Refining a nanobody against a malaria parasite protein

The target is the translationally-controlled tumor protein homolog of Plasmodium knowlesi.

Target sequence: MKVYKDVFTNDEVCSDSYNQEDPFGIADFREIAFEVKSNKRIKGNDDYGIADNSEEAVDGMGADVEQVIDIVDSFQLTSTSLSKKEYSVYIKNYMQKILKYLEEKKPDRVDVFKTKAQPLIKHILTNFDDFEFYMGESLDMDAGLTYSYYKGEEVTPRFVYISDGLYEEKF

Starting nanobody (VHH): EVQLLESGGGEVQPGGSLRLSCAASGFTFSSGTMSWYRQAPGKQREWVSTIYPSGLTYYAESVKGRFTISRDNAKNTLYLQMSSLRAEDTAVYYCAKRPSASVGSPLSPEYYWGQGTLVTVKP

The two are predicted to dock like this:
């Protein structure tokens, strides 16, 4: 099992229990990013969340049954609001941080990231109103964001990650 | 206030073509994600197609290859070009605007709907 951690904060933000797909269905983006499908999850009281036996046993939609998005819950993601202008400033600074990291730790990734990141960022900016942004558990405003959007008719969001801002950890 | 006004419905022979239009107002059209839905008599409303501000499109399997969604941002108009029409395409067609992510719920997004335009495919 692999977990994916932010290279700057070590926050866990995803794992290989989620199938990676082409971001927005666009194969060219797969070199620098990946997309995963989320699911609804029943979150019980403090003692119950991970030990849920079956959905039939808790299918009642009562006051003590809460539904959440699995990725948001599992990785303690926190939504944040950004204007398009604020995001533009953020992403410019983040891109520079990633390039500096790659120059030091993964120099063979520098040219691919430089070349491929701009079209991805343009896509996000063009569709800006469709995205919600999440911070990892550390709530670090200078680290990587996790992006979510709704694909087609789906009622749970897709989550998109910039691969070069993450590292894998086996266990 | 978001307003969506569909037009272009009518009667057509099997194998024929129609173009539906949806005039949009009350929001920045070029930034909106737009969809078509349809509802046949006695059936639930079903998704037909979605177009994003980037131009990316998705289609229901039942219409793929026959229907084309498009937009004209200068005219604030969404289109659905329908071809190779079949009897099962008979329905009221609705234009829909997806709410922005900042207002939407991950569990239950709220759409804005037009009043619909009727398409009837007759032998």
């Amino acid at each position: 099992m692999k977990v994916y951690k932010d290279v700057f904060t070590n926050d866990e933000v995803c794992s290989d229990s989620y199938n990676q797909e082409d971001p927005f269905g666009i194969a060219d983006f797969r070199e620098i990013a990946f997309e995963v499908k989320s699911n609804k999850r029943i979150k019980g009281n403090d003692d119950y969340g991970i030990a849920d036996n079956s959905e039939e046993a808790v299918d009642g939609m009562g006051a003590d049954v809460e539904q959440v998005i699995d990725i948001v819950d599992s990785f303690q993601l926190t939504s944040t609001s950004l204007s398009k202008k604020e995001y533009s400033v953020y992403i410019k600074n983040y891109m520079q941080k990633i390039l500096k990291y790659l120059e030091e730790k993964k120099p063979d990734r520098v040219d691919v990231f430089k070349t491929k990141a701009q079209p991805l960022i343009k896509h996000i900016l063009t569709n800006f109103d469709d995205f919600e942004f999440y911070m990892g558990e550390s709530l670090d405003m200078d680290a990587g964001l996790t992006y979510s959007y709704y694909k087609g008719e789906e009622v749970t969001p897709r989550f998109v990650y910039i691969s070069d801002g993450l590292y894998e950890e086996k266990f | 206030e978001v307003q969506l006004l569909e037009s272009g419905g009518g009667e057509v022979q099997p194998g024929g073509s129609l173009r539906l239009s949806c005039a949009a107002s009350g929001f920045t059209f070029s930034s909106g994600t737009m969809s078509w839905y349809r509802q046949a008599p006695g059936k639930q409303r079903e998704w037909v197609s979605t177009i994003y501000p980037s131009g990316l499109t998705y289609y229901a399997e039942s219409v793929k290859g026959r229907f084309t969604i498009s937009r004209d941002n200068a005219k604030n108009t969404l289109y659905l070009q329908m071809s190779s029409l079949r009897a099962e395409d008979t329905a009221v067609y609705y234009c829909a605007k997806r709410p922005s992510a900042s207002v939407g719920s991950p569990l239950s997004p709220e759409y804005y709907w037009g009043q619909g335009t009727l398409v009837t495919v007759k032998p």

The site on the target includes helical residues T126, N127, D129 and D130, strand residue E132, and the loop from Y150 to E153. Numbering is sequential along each chain, with no antibody scheme. All structures and outcomes here are model predictions, not experimental results. Each step alters the incumbent, the best design so far, and substitutions always refer to the binder.

Judge the P53A/P106A variant: does predicted binding drop? Yes, it drops. In the starting binder, P53 in CDR2 rests on target T126, and the backbone of P106 in CDR3 hydrogen-bonds to target Y150. The variant has no reliable pose. Removing the prolines may loosen the loops, but neither substitution can be blamed alone.

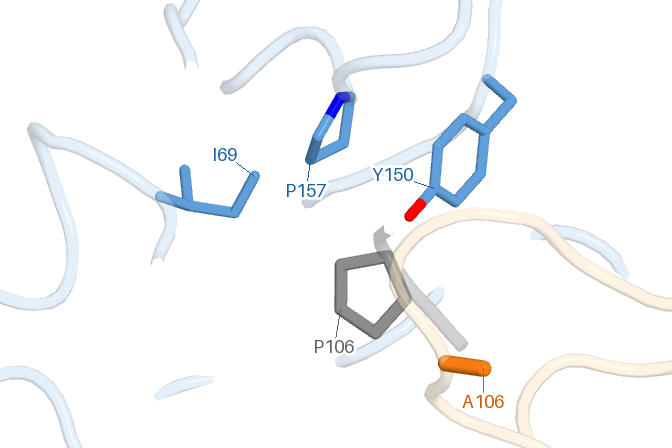
P106A near target I69, Y150 and P157, with the old side chain gray, the new one orange and target residues blue. The close-ups each come from a single predicted structure, whose polar contacts are dashed; the text follows the consensus of the predictions, so the two can differ.

Where does P53G/P106S stand against the incumbent? Behind it in predicted binding. Glycine and serine also free the backbone at the positions meeting target T126 and Y150, and again no dependable pose emerges. The starting design stays.

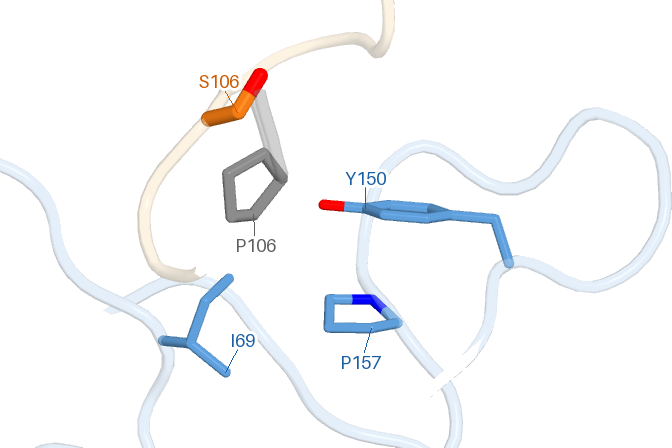
P106S near target I69, Y150 and P157.

Can L107F/S108G out-bind the incumbent? Yes, it is predicted to, and both substitutions carry forward. In CDR3, L107 lay against target K40, Q67 and I69, whereas F107 only grazes target Q67 and V155. Binder S108 had no steady contact, but G108 forms a backbone-to-backbone hydrogen bond with target V155. Binder P106 trades its bond to target Y150 for packing against K40 and Q67. Glycine's flexibility may permit the new pairing, though its effect is not isolated.

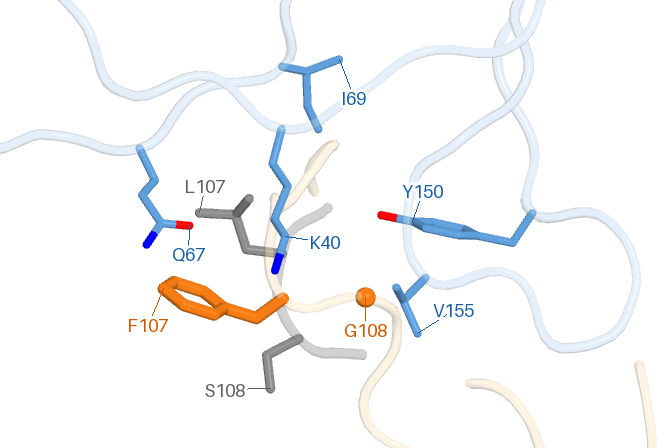
L107F/S108G with target K40, Q67, I69, Y150 and V155.

Does predicted binding fall with T33R/P106A? Yes, steeply. T33 in CDR1 hydrogen-bonded to target D130, and binder P106 leaned on target K40 and Q67. The variant cannot be placed with confidence. Arginine complements aspartate in charge, but may be too long for a spot that threonine fits.

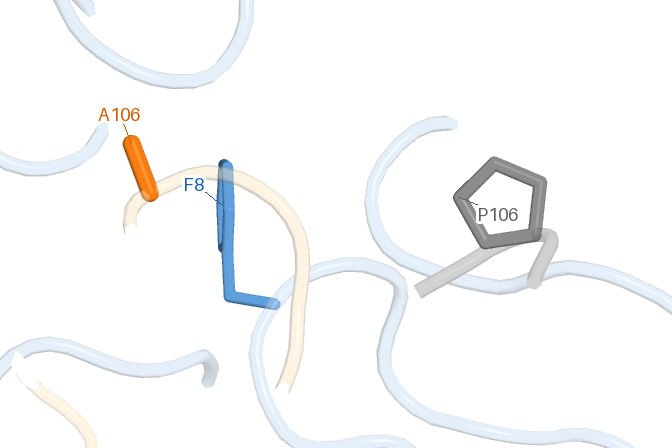
P106A with target F8, the old binder laid onto the new pose.

How does R98M/P106D compare with the incumbent? Its computed binding is far behind. R98 in CDR3 hydrogen-bonded to the backbone of target Y150 and G152, which methionine's side chain cannot do. Aspartate puts a charge where binder P106 packed. Either could hurt, and there is no trustworthy pose to consult.

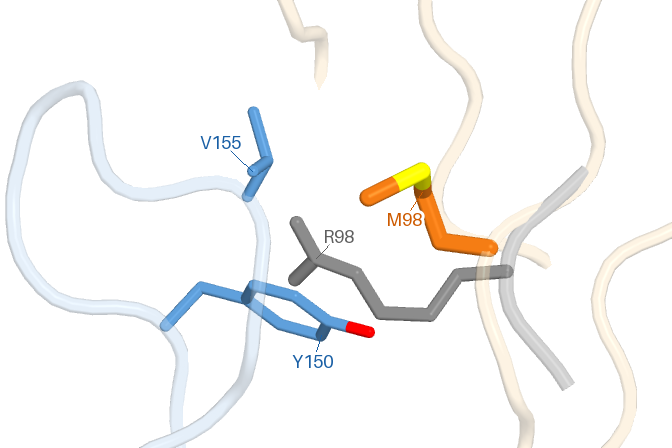
R98M with target Y150 and V155, the old binder laid onto the new pose.

Can S31K/A101N beat the incumbent? No, the prediction is a tie, and the incumbent stays. Position 31 in CDR1 only brushes target D129 with either side chain. In CDR3, N101 keeps alanine's backbone bond to target D129 but loses its packing against F131 and E132. Elsewhere, binder S102 gains contact with target Y150 while binder P53 leaves target T126 and N127, among other shifts that may cancel out.

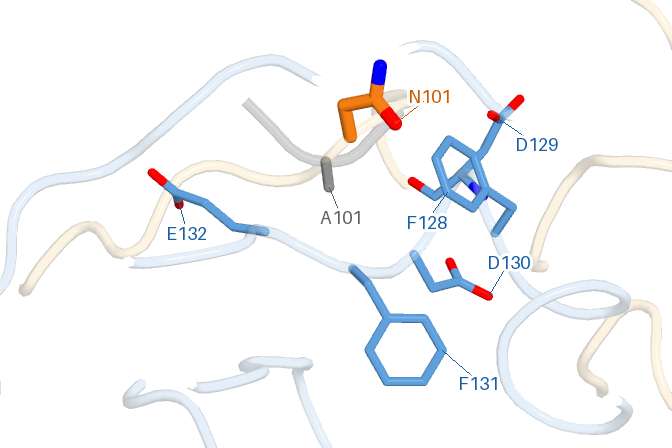
A101N with target F128, D129, D130, F131 and E132.

Judge Y52R/S100Y: does modelled binding weaken? Yes, greatly, and no convincing pose remains. Y52 in CDR2 lay against target D130 and hydrogen-bonded to the backbone of Y150 and G152, while S100 in CDR3 hardly reached target D129. Losing a tyrosine that spans helix and loop is a plausible cause, though the added bulk at 100 may contribute.

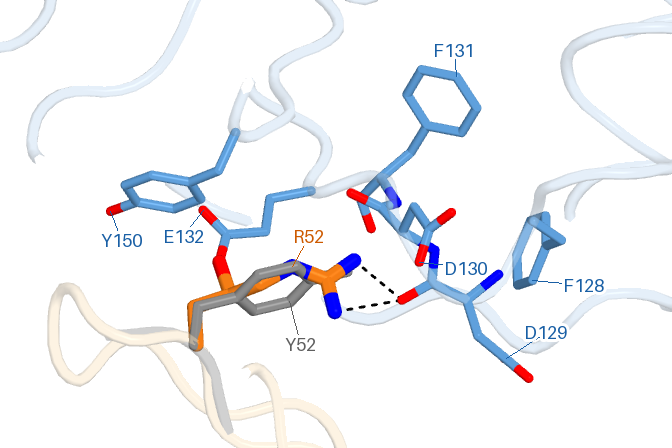
Y52R with target F128 through E132 and Y150, the old binder laid onto the new pose.

Where does L56Y/S100R stand? Behind the incumbent in predicted binding. L56 in CDR2 skimmed target F24, whereas Y56 settles against target I26 and H123. Binder R100 turns a faint contact with target D129 into a salt bridge. However, binder P53 loses target T126 and N127, and binder P106 loses target K40. The new contacts may come at the expense of the existing fit.

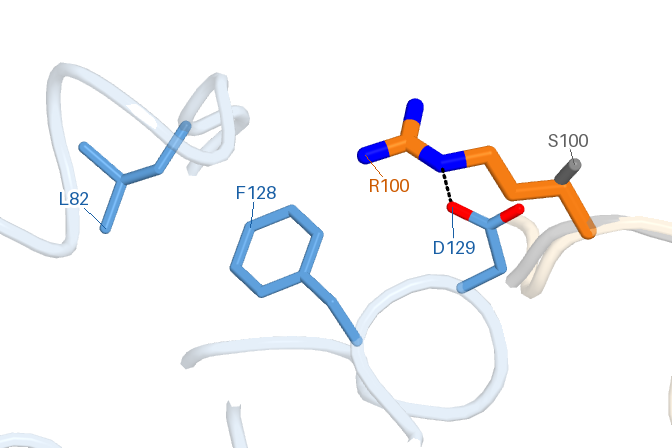
S100R with target L82, F128 and D129.

Can A101K/V103H out-bind the incumbent? No, it is predicted to fall slightly short. In CDR3, H103 keeps valine's backbone bond to target E132 and adds broad contacts, including hydrogen bonds to target S148. Binder K101 bonds to the backbone of target F131 but gives up the backbone pairing with D129. Binder S54 and Y58 also lose hydrogen bonds to target N127 and F24 respectively, which may offset the gains.

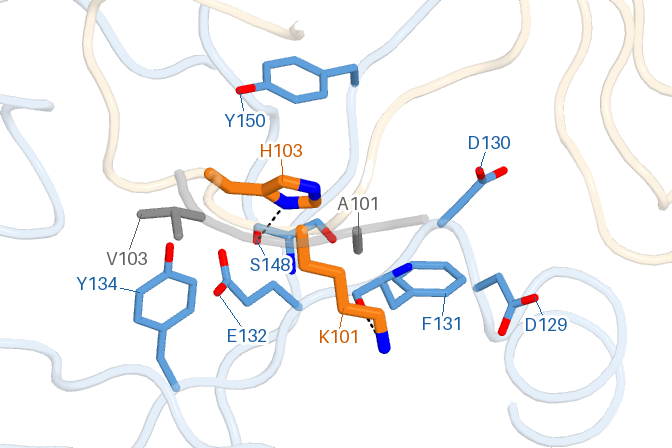
A101K/V103H with target D129, F131, E132, S148 and Y150.

Does expected binding drop with S100K/V103Y? No, it climbs, making this the incumbent. Binder K100 packs against target D129, which serine scarcely met. Binder Y103 retains the backbone bond to target E132 and adds packing against S79 and E132. The larger side chains may fill out the interface, and lysine suits the acidic surroundings, but the credit cannot be divided.

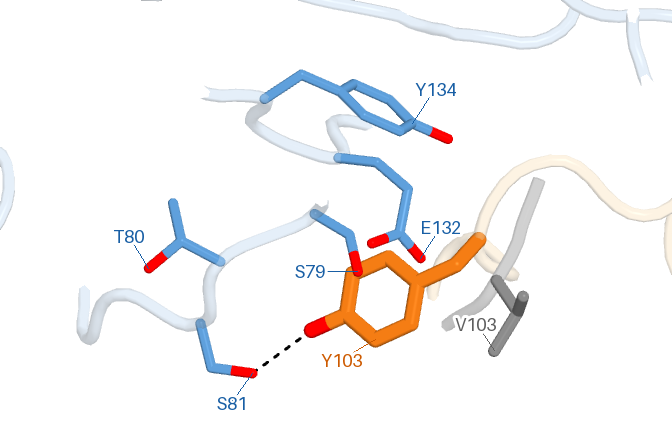
V103Y with target S79, T80, S81, E132 and Y134.

How does S54K/P106E fare against the incumbent? It trails far behind in predicted binding. S54 in CDR2 hydrogen-bonded to target N127 through both backbone and side chain, while binder P106 packed against target K40 and Q67, with a backbone bond to K40. Long charged residues may fit poorly here, though the pose is too uncertain to tell.

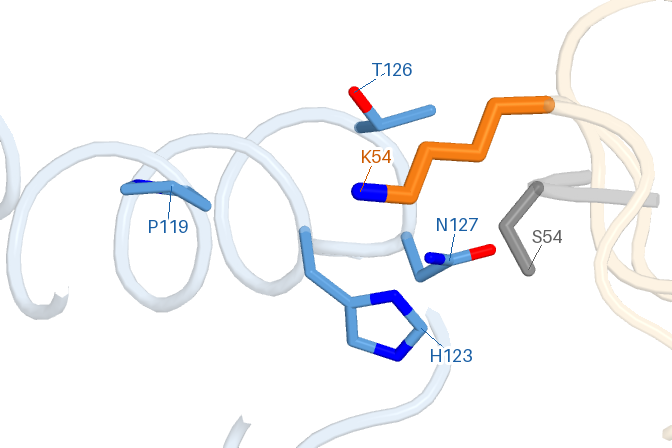
S54K with target P119, H123, T126 and N127.

Can K100P/S102R surpass the incumbent? Yes, predicted binding improves, and both substitutions are kept. Binder P100 packs against target D129 as lysine did. In CDR3, S102 only grazed target E132, whereas R102 forms a salt bridge with target D129. Binder P106 loses its bond to target K40 and its packing against Q67. Proline may steady the loop while arginine supplies the positive charge from a better position.

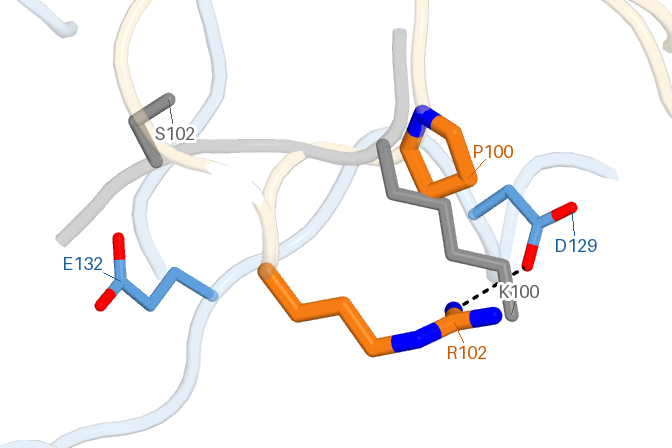
K100P/S102R with target D129 and E132.

Judge R98N/A101F: does computed binding decline? Yes, sharply, leaving no credible pose. Binder R98 bonded to the backbone of target Y150 and G152, and binder A101 paired with the backbone of target D129 while nestling against D130 and F131. Asparagine may be too short for the first role, and phenylalanine too bulky for the second.

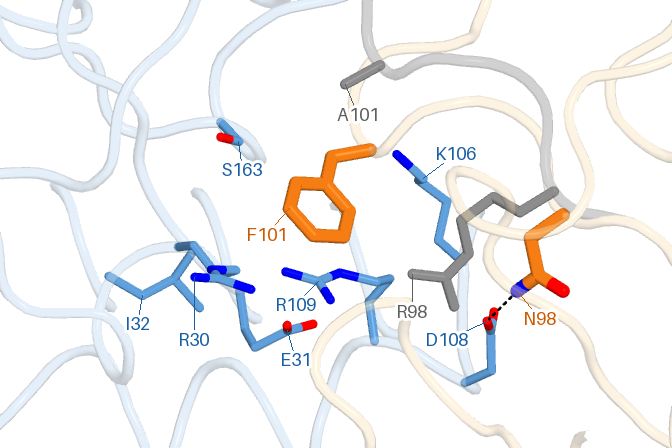
R98N/A101F with target R30, E31, I32, K106, D108 and R109, the old binder laid onto the new pose.

Where does S54A/P106G stand? Level in predicted binding, so the incumbent remains. Binder A54 loses serine's side-chain bond to target N127, keeps the backbone one and packs against T126. Binder G106 makes a backbone bond to target Y150, which proline by now only brushed, and binder L56 gains target I26 and H123. Neither that hydroxyl nor that proline appears indispensable here.

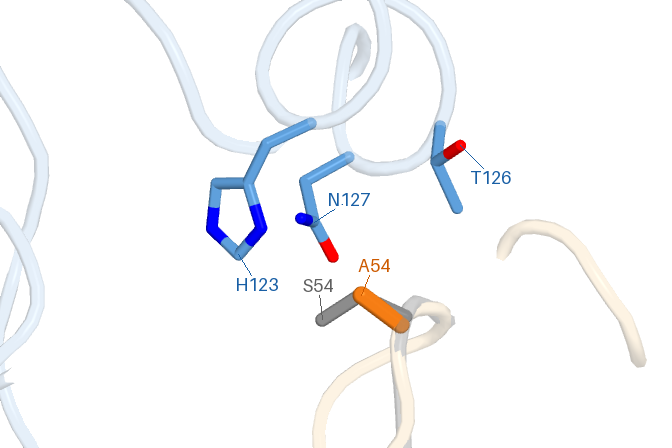
S54A with target H123, T126 and N127.

Can P53Y/S105M out-bind the incumbent? No, it is predicted to fall far short. Binder P53 sat against target T126 and N127, while S105 in CDR3 lightly touched target Y150. Tyrosine may crowd the helix, but without a reliable pose the cause stays open.

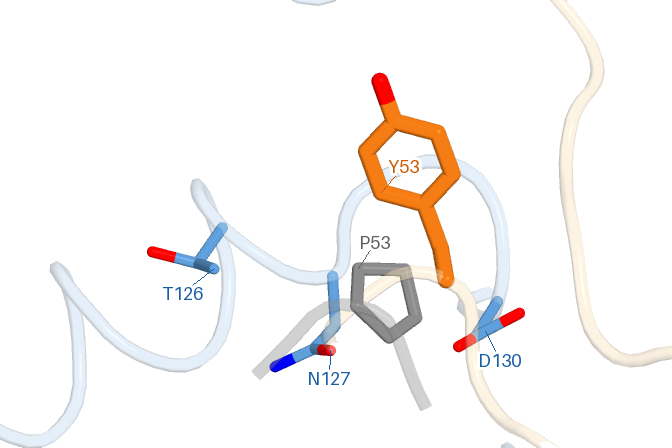
P53Y with target T126, N127 and D130.

The best design overall carries S100P/S102R/V103Y/L107F/S108G. Its predicted binding is far better than the starting design's, and its modelled interface is moderately confident.

Final sequence: EVQLLESGGGEVQPGGSLRLSCAASGFTFSSGTMSWYRQAPGKQREWVSTIYPSGLTYYAESVKGRFTISRDNAKNTLYLQMSSLRAEDTAVYYCAKRPPARYGSPFGPEYYWGQGTLVTVKP

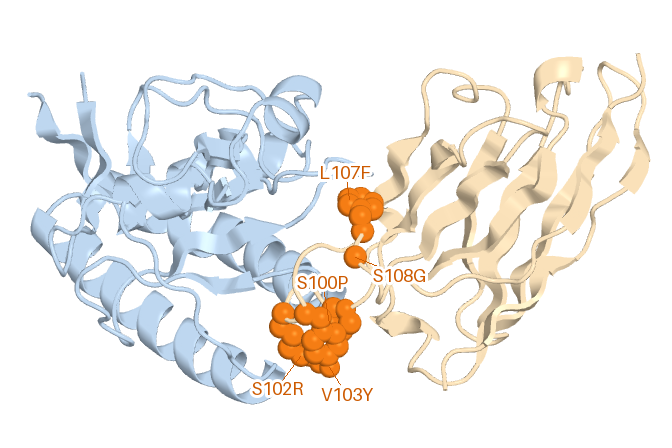
The final complex, with the target pale blue, the binder pale orange and side chains that differ from the start as orange spheres.

What does this target want from a binder? The predictions favor hydrogen-bond donors Y52 and R98 facing the backbone of target Y150 and G152, with the binder's aromatic W47 and Y58 against the same loop. Along target T126 to D130, they favor compact binder residues: threonine at 33, proline at 53, serine or perhaps alanine at 54, and alanine at 101. In CDR3, they favor P100 with R102 reaching target D129, tyrosine at 103, and F107 with G108.

The predictions argue against replacing binder Y52 or R98, adding bulk at 33, 53 or 54, placing a large aromatic at 101, or putting an acid at 106. Each caution rests on paired substitutions, so none is proven singly. Extra contacts appear to help little when they displace the hold of CDR2 on the target's helical residues.